# Reading an antibody interface with phosphomannomutase

The starting design is an antibody Fv set against a phosphomannomutase from Campylobacterota, possibly a single domain of it. It sits across a largely helical surface and reaches a short strand.

Target: MIITIQDKEFDTKEITQLYPAGVIKTGYEDETTQVSLQWLDEEAKGKVEVVGYGIFIHLGENEKQTFMFDTKEDMDEEIGRIASQLQTAEQ

Starting design: VH: EVQLVESGPSLVKPSQTLSLTCSVTGDSITSKSWNWIRKFPGNKLEFMGYIDYDGNTLYKPSLKSRISITRDTSKNQYFLQLNSVTAEDTATYYCARGIPPKFGGLGNFDYWGQGTSVTVSS VL: DIQMTQTTSSLSASLGDGITISCRASQDVSKFVNWYQQKPDGTVKLLIYYVTYLDSGVPSRFSGSGSGTDYSLTISNLEQEDIATYFCQQSFEYPYTFGGGTKLEIK

Predicted starting complex, target first:
Amino acid sequence: MIITIQDKEFDTKEITQLYPAGVIKTGYEDETTQVSLQWLDEEAKGKVEVVGYGIFIHLGENEKQTFMFDTKEDMDEEIGRIASQLQTAEQ
Amino acid sequence: EVQLVESGPSLVKPSQTLSLTCSVTGDSITSKSWNWIRKFPGNKLEFMGYIDYDGNTLYKPSLKSRISITRDTSKNQYFLQLNSVTAEDTATYYCARGIPPKFGGLGNFDYWGQGTSVTVSS
Amino acid sequence: DIQMTQTTSSLSASLGDGITISCRASQDVSKFVNWYQQKPDGTVKLLIYYVTYLDSGVPSRFSGSGSGTDYSLTISNLEQEDIATYFCQQSFEYPYTFGGGTKLEIK
């Protein structure tokens, strides 16, 4: 099945993982890392610099695609669009 | 049309193993996630666990020591075993199809069986 | 485990009324919330996924809203067929958990 994320098409058979996460600075130069939304909500308490929010897609063994959002609200809209496509695909 | 049908005993004695079968038509159990959910008296629903399209399982931690979910892909069936049952396991048991776990956070249960009532009693 | 709380266990309304069923999560669940309808004959149906999206064939008089810890299901123009028990469910993390249910009766 084909789903669209922003302007890009994906075959869901090739997706090995799709998930939202926060992106924070590590404090070392410009290095960033992913953190779970649960960790960001529960543990960070404003102690980290949030760069943004992302939808992360793993394709096969080594391919990744990333869609970054400035706000959680913008990411949530795209998640809903993804959810709607997944829900209608297997009718 | 996707259909799920639970089958198994309606009465099980304490300390025995509850064994249920879910028979699936209209979809292959080598796609999606395949779940067991139970409803206790008083309308409390409990997710018990799944077997996914690759045969990987996940169990609710409080059940992990006594639950097993397996499948037979040639019969398009998956199974629940719950060991060492007590009266607290009396419930209606449902099988349900879900969005695959590879889509994190987007899980839901879009097709349910009719449910099978199981009483654990001497 | 994340607790999902529906404080109203039972509610009565008249045909044509609107009602709202509330669901509160014990932590922020990032809109990973679904709603189910269980009819008196025991059949269970997905109504709403990801807070606001109606599953196929669900009438538009059903709607969902919420964010963070607070979520709700609204049914407008109640019909006889809406007699059921309604459950919220979080999919933010395993194990998925359900609200205790809200039974709707038509008086």

Numbering runs sequentially along each chain. Antibody residues are marked VH or VL, and all others belong to the target.

In CDR-H3, VH Lys102 and VH Gly104 form backbone hydrogen bonds with Leu18 in the strand, while VH Phe103 nestles against Thr12, Ile15, Leu18 and Leu86. VL Tyr49, VL Tyr50 and VL Tyr53 lie along the helix spanning Asp76 to Gln87, and CDR-L3 meets Leu37 and Gln38.

All structures and effects on binding here are computed, not measured. Each mutant is compared with the template, the best design up to that point.

## 1. VH Lys102 to Tyr and VL Tyr49 to Glu

VH Lys102 hydrogen-bonds to the backbones of Thr12, Ile15 and Leu18 and touches Thr16. VL Tyr49, a framework residue, rests on Ala83, Ser84 and Gln87. What happens when both change?

Prediction: The pair is expected to hurt badly, and no reliable binding pose emerges. Tyrosine lacks lysine's amino group and glutamate lacks a ring, so either mutation could be responsible.

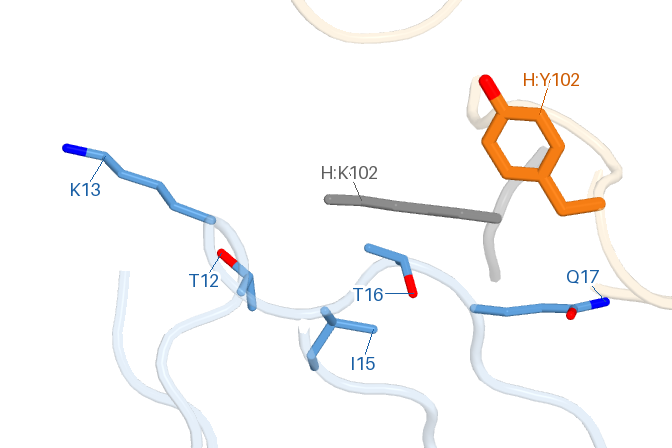
VH Lys102 to Tyr on the template's pose near Thr12, Ile15 and Thr16, with the old side chain gray, the new one orange and target residues blue. These views use one predicted model apiece and draw its polar contacts as dashes; the description keeps to bonds found in a majority of the models.

## 2. VL Tyr53 to Phe

This CDR-L2 tyrosine lies against Gly80 and Ser84. What does removing its hydroxyl do?

Prediction: It is expected to hurt. The ring now meets Glu77 and Gly80, and the pose shifts, separating VH Leu106 from Ala83 and VL Tyr50 from Gly80. The cost may lie in that rearrangement, since the hydroxyl has no evident hydrogen bond to lose.

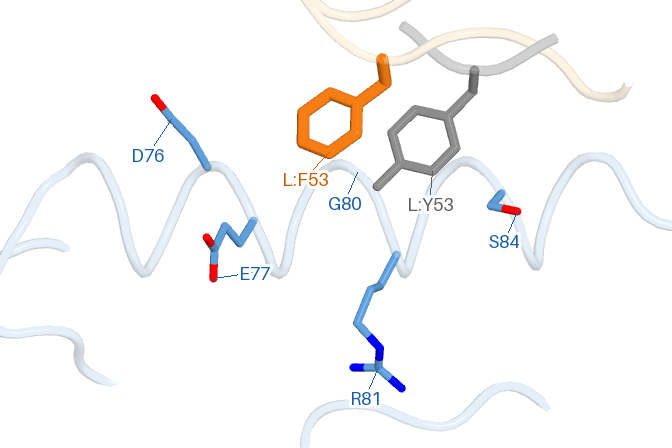
VL Tyr53 to Phe near Glu77, Gly80 and Ser84.

## 3. VL Phe92 to Gln

In CDR-L3, this ring leans on Leu37 and Gln38. How does a polar amide compare?

Prediction: Little change is expected, and the template stays. Glutamine only grazes Gln38, while the backbone of VL Asp28 gains a hydrogen bond to Glu42. Packing on Leu37 from this position appears dispensable.

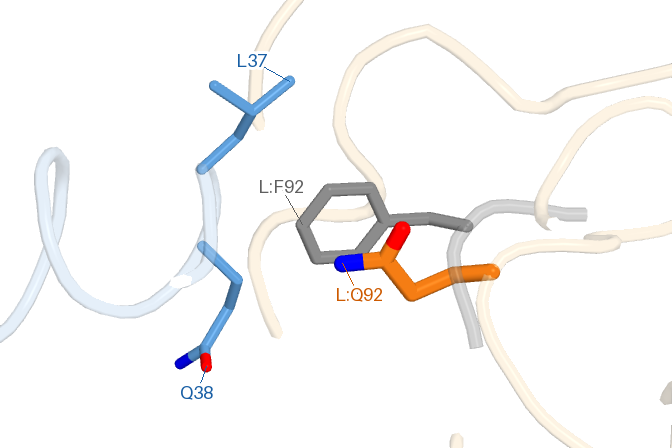
VL Phe92 to Gln beside Leu37 and Gln38.

## 4. VL Thr52 to Lys

This CDR-L2 threonine has no stable contact with the target. What does a long, positive side chain do here?

Prediction: The mutation is expected to hurt considerably. Lysine makes no lasting contact either, and the small rearrangements elsewhere do not explain the result.

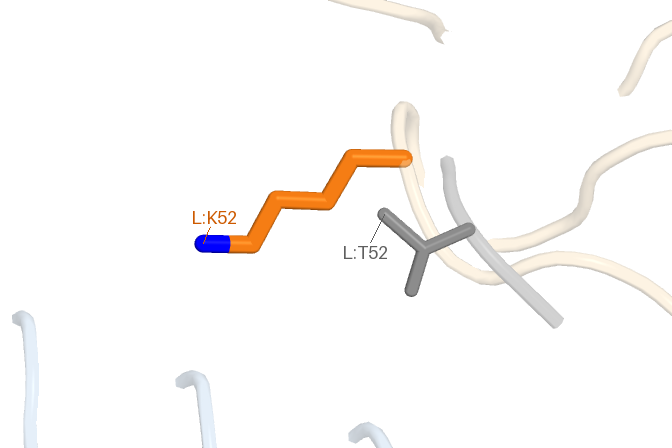
VL Thr52 to Lys, with no target residue close enough to draw.

## 5. VH Arg97 to Thr

At the base of CDR-H3, this arginine just brushes Glu90. What if it becomes short and neutral?

Prediction: Binding is expected to stay much the same, so arginine remains. Threonine makes no regular contact, which suggests that the glancing one contributes little.

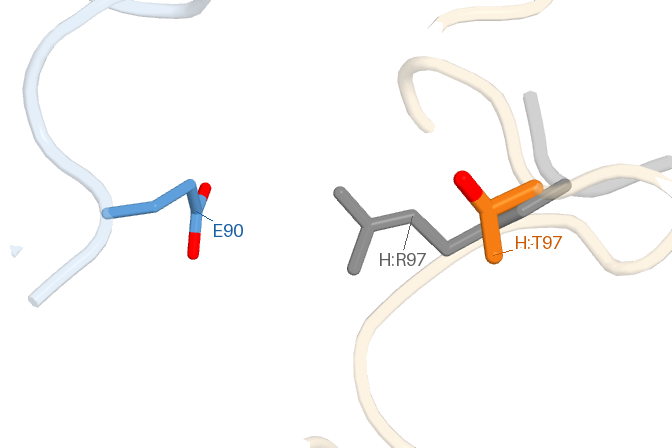
VH Arg97 to Thr near Glu90.

## 6. VL Lys31 to Asp

This CDR-L1 lysine lies against Asp76. What follows from reversing its charge?

Prediction: Expect it to hurt severely, with the antibody finding no dependable pose. The likely cause is repulsion between two carboxylates where opposite charges had been neighbors.

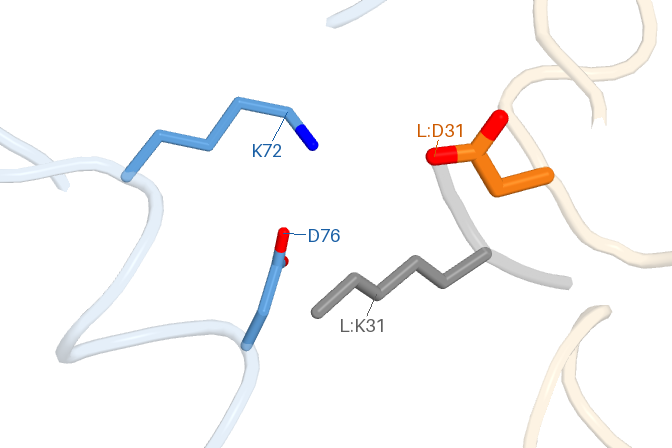
VL Lys31 to Asp near Lys72 and Asp76.

## 7. VL Tyr49 to Gly

The tyrosine covers Ala83, Ser84 and Gln87. How does the design fare without this side chain?

Prediction: Removing it is expected to hurt greatly, and the model settles on no convincing complex. A broad ring suits a helix face of small residues, and glycine probably leaves that face uncovered.

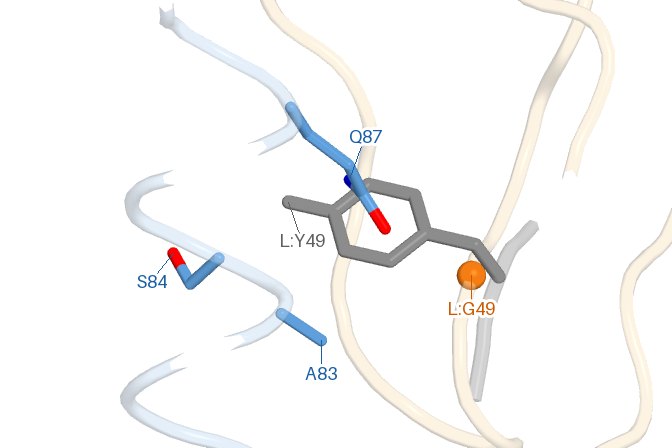
VL Tyr49 to Gly opposite Ala83, Ser84 and Gln87.

## 8. VH Ile99 to Tyr

This CDR-H3 isoleucine makes only faint contact with Leu86 and Gln87. What does a larger, aromatic residue bring?

Prediction: This mutant is expected to hurt binding by a wide margin. Yet tyrosine packs against Leu86 and hydrogen-bonds to its backbone, and salt bridges appear elsewhere. The contacts do not account for the loss, a reminder that new interactions need not improve a design.

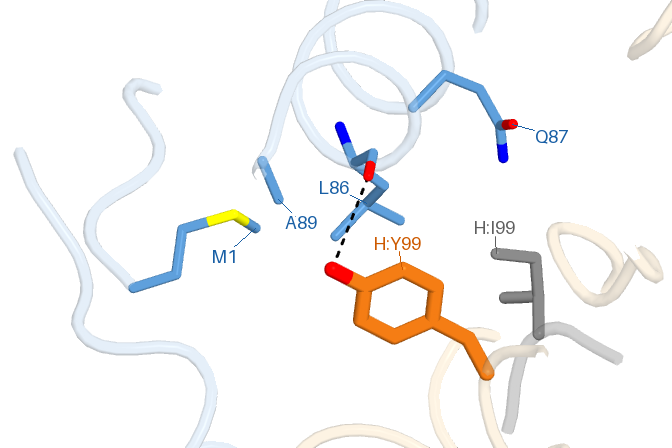
VH Ile99 to Tyr beside Leu86, Gln87 and Ala89.

## 9. VH Lys32 to Gly

In CDR-H1, this lysine forms a salt bridge with Glu90. What is the effect of glycine?

Prediction: The change is expected to hurt. Glycine does not engage the target, and although VH Arg97 moves against Glu90, that apparently fails to replace the charge pair.

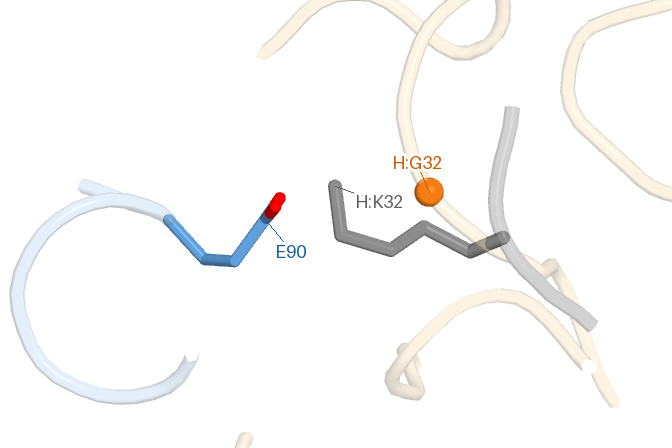
VH Lys32 to Gly near Glu90.

## 10. VL Gln27 to Phe

This CDR-L1 glutamine hydrogen-bonds to Glu42. How does a nonpolar ring do instead?

Prediction: No real difference is expected, and the template is unchanged. Phenylalanine merely skims Gln38 and Glu42, so the original hydrogen bond seems to matter little.

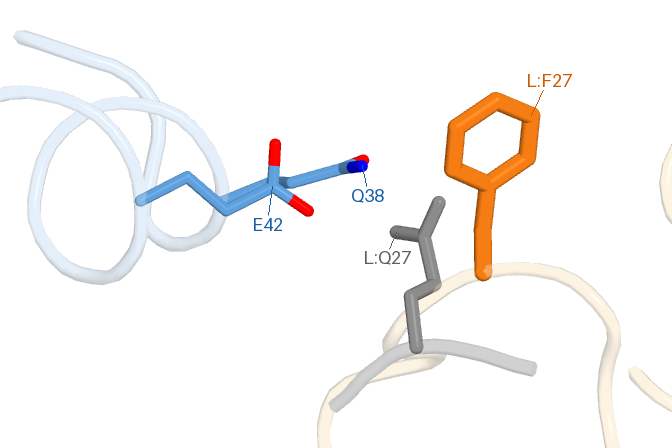
VL Gln27 to Phe near Gln38 and Glu42.

## 11. VL Phe92 to Tyr

The phenylalanine contacts Leu37 and Gln38. What does adding a hydroxyl do?

Prediction: It is expected to help, and this mutant becomes the template. Tyrosine packs on Gln38, VH Lys102 gains contact with Ile15, and VL Asp28 takes over from VL Gln27 in bonding to Glu42. Since glutamine here brings no gain, a ring with a polar tip may be what suits Gln38, although the hydroxyl shows no hydrogen bond in this model.

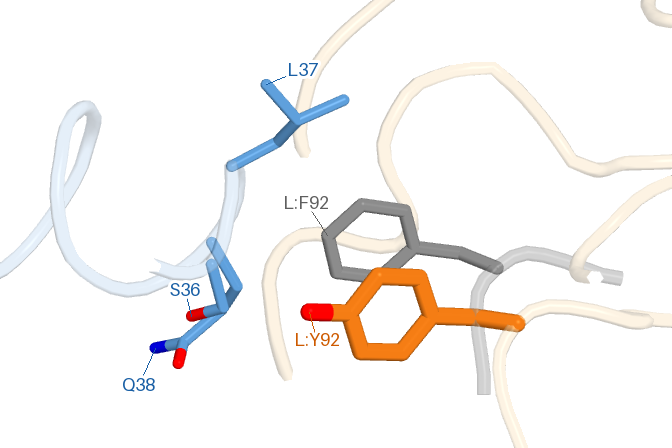
VL Phe92 to Tyr beside Ser36, Leu37 and Gln38.

## 12. VL Tyr49 to His and VL Tyr50 to Thr

VL Tyr49 sits on Ala83, Ser84 and Gln87, and VL Tyr50, in CDR-L2, on Ile79 and Gly80. What if both shrink?

Prediction: Together they are expected to hurt badly, leaving no trustworthy pose. Smaller side chains probably cover less of the helix, but their separate effects cannot be told apart.

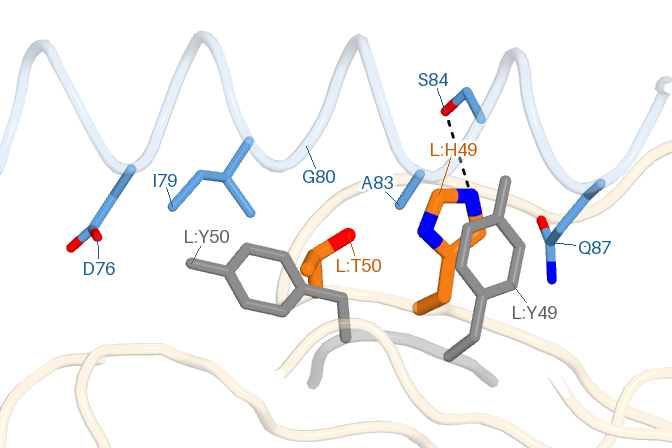
VL Tyr49 to His and VL Tyr50 to Thr along Ile79, Gly80, Ala83, Ser84 and Gln87.

## 13. VL Tyr53 to Phe

In the template carrying VL Tyr92, this tyrosine rests on Gly80 alone. How does phenylalanine fare in that setting?

Prediction: Here it is expected to hurt a great deal. The ring stays on Gly80, but VL Tyr50 again loses that contact, and several VH residues find new partners. The effect may be indirect, and these changes do not explain its size.

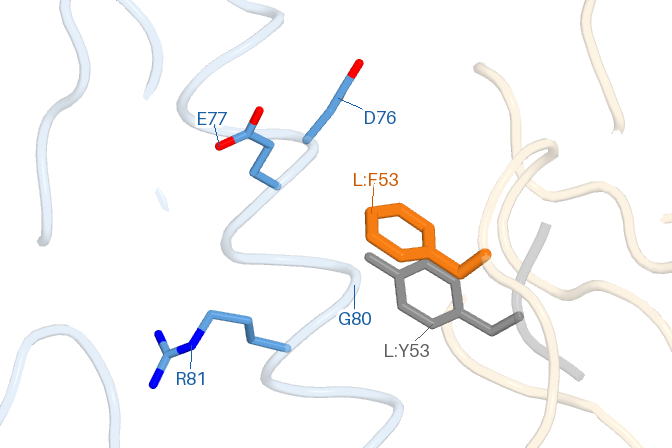
VL Tyr53 to Phe near Asp76, Glu77 and Gly80.

## 14. VH Gly104 to Glu and VL Thr52 to Lys

VH Gly104 pairs with Leu18 backbone to backbone, while VL Thr52 has no consistent target contact. What do these mutations do together?

Prediction: The combination is expected to help, and both pass into the template. VH Glu104 keeps the backbone bond, hydrogen-bonds to Gln17 and packs on Gln17 and Tyr19. VL Lys52 still makes no stable contact. Elsewhere, VL Tyr49 gains a hydrogen bond to Ser84, and VL Tyr92 gains one to Gln38.

Glutamate plausibly contributes by reaching strand side chains that glycine cannot. It is never tested alone, however, and the lysine's solo result comes from an earlier template, so the credit belongs to the pair.

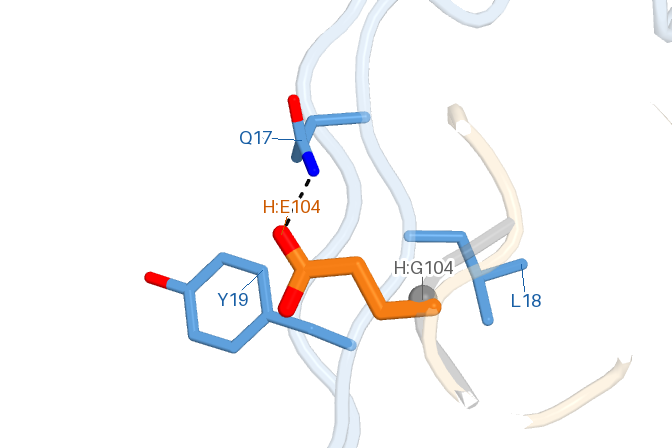
VH Gly104 to Glu beside Gln17, Leu18 and Tyr19.

## 15. VL Tyr53 to Phe

With VH Glu104 and VL Lys52 in place, the tyrosine still lies on Gly80. What does losing the hydroxyl mean now?

Prediction: The expected effect is about neutral, and tyrosine is retained. Phenylalanine contacts Asp76, Glu77 and Gly80. VL Tyr49 loses its bond to Ser84, while VH Asp27 reaches Ala89 and Glu90. The cost of this mutation seems to depend on the surrounding design.

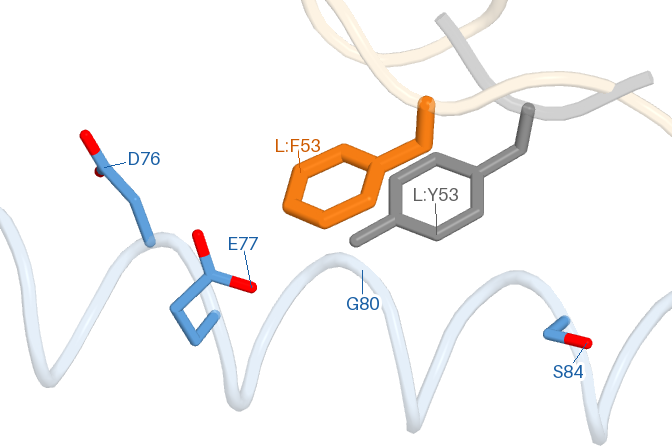
VL Tyr53 to Phe near Asp76, Glu77, Gly80 and Ser84.

## 16. VL Tyr49 to Arg and VL Tyr53 to Ser

VL Tyr49 packs on Ala83, Ser84 and Gln87 and hydrogen-bonds to Ser84, and VL Tyr53 covers Gly80. How do two nonaromatic, polar residues compare?

Prediction: They are expected to hurt substantially. Arginine touches Ser84 and hydrogen-bonds to Gln87 but leaves Ala83, and serine hardly reaches Gly80. New VH contacts with Gln87 apparently cannot offset losing both rings, though neither mutation can be singled out.

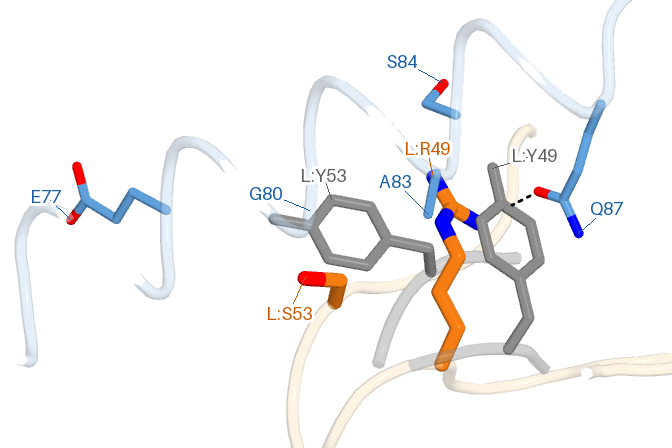
VL Tyr49 to Arg and VL Tyr53 to Ser along Gly80, Ala83, Ser84 and Gln87.

## The resulting design

The best design is mutant 14, which carries VH Gly104 to Glu, VL Thr52 to Lys and VL Phe92 to Tyr. Its interface is modelled with confidence, and it is predicted to bind better than the starting design.

Final design: VH: EVQLVESGPSLVKPSQTLSLTCSVTGDSITSKSWNWIRKFPGNKLEFMGYIDYDGNTLYKPSLKSRISITRDTSKNQYFLQLNSVTAEDTATYYCARGIPPKFEGLGNFDYWGQGTSVTVSS VL: DIQMTQTTSSLSASLGDGITISCRASQDVSKFVNWYQQKPDGTVKLLIYYVKYLDSGVPSRFSGSGSGTDYSLTISNLEQEDIATYFCQQSYEYPYTFGGGTKLEIK

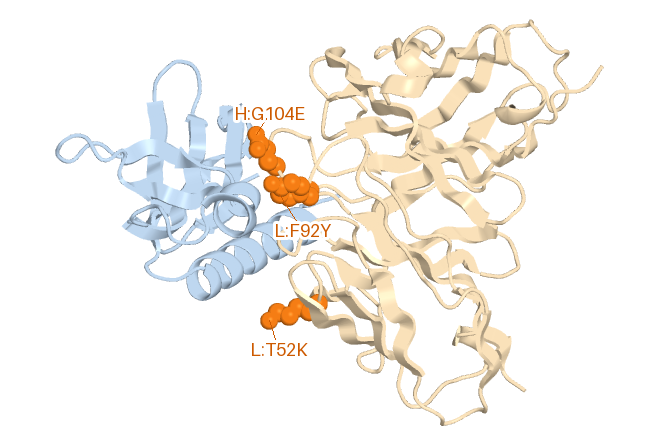
The whole final complex, with the target pale blue, the antibody pale orange and side chains that differ from the start as orange spheres.

## What does this target want from a binder?

The predictions favor aromatic coverage of the helix face from Ile79 to Gln87, supplied by VL Tyr49, VL Tyr50 and VL Tyr53. Every mutant lacking VL Tyr49 fares much worse, although only glycine is tested alone.

At the strand, the favored design pairs CDR-H3 with the Leu18 backbone and extends VH Glu104 toward Gln17 and Tyr19, a gain seen only alongside VL Lys52. VH Lys102 bonds to backbone near Thr12 and Ile15, and VH Phe103, never varied, supplies hydrophobic packing on Ile15, Leu18 and Leu86.

The models also prefer lysines at VL 31 and VH 32, facing Asp76 and Glu90, and tyrosine at VL 92, facing Gln38. VL 27 and VH 97 tolerate the replacements tried. The predictions argue against an acid facing Asp76, stripping rings from the helix face, tyrosine at VH 99 and lysine at VL 52 by itself. Phenylalanine at VL 53 offers no predicted gain in any setting tested.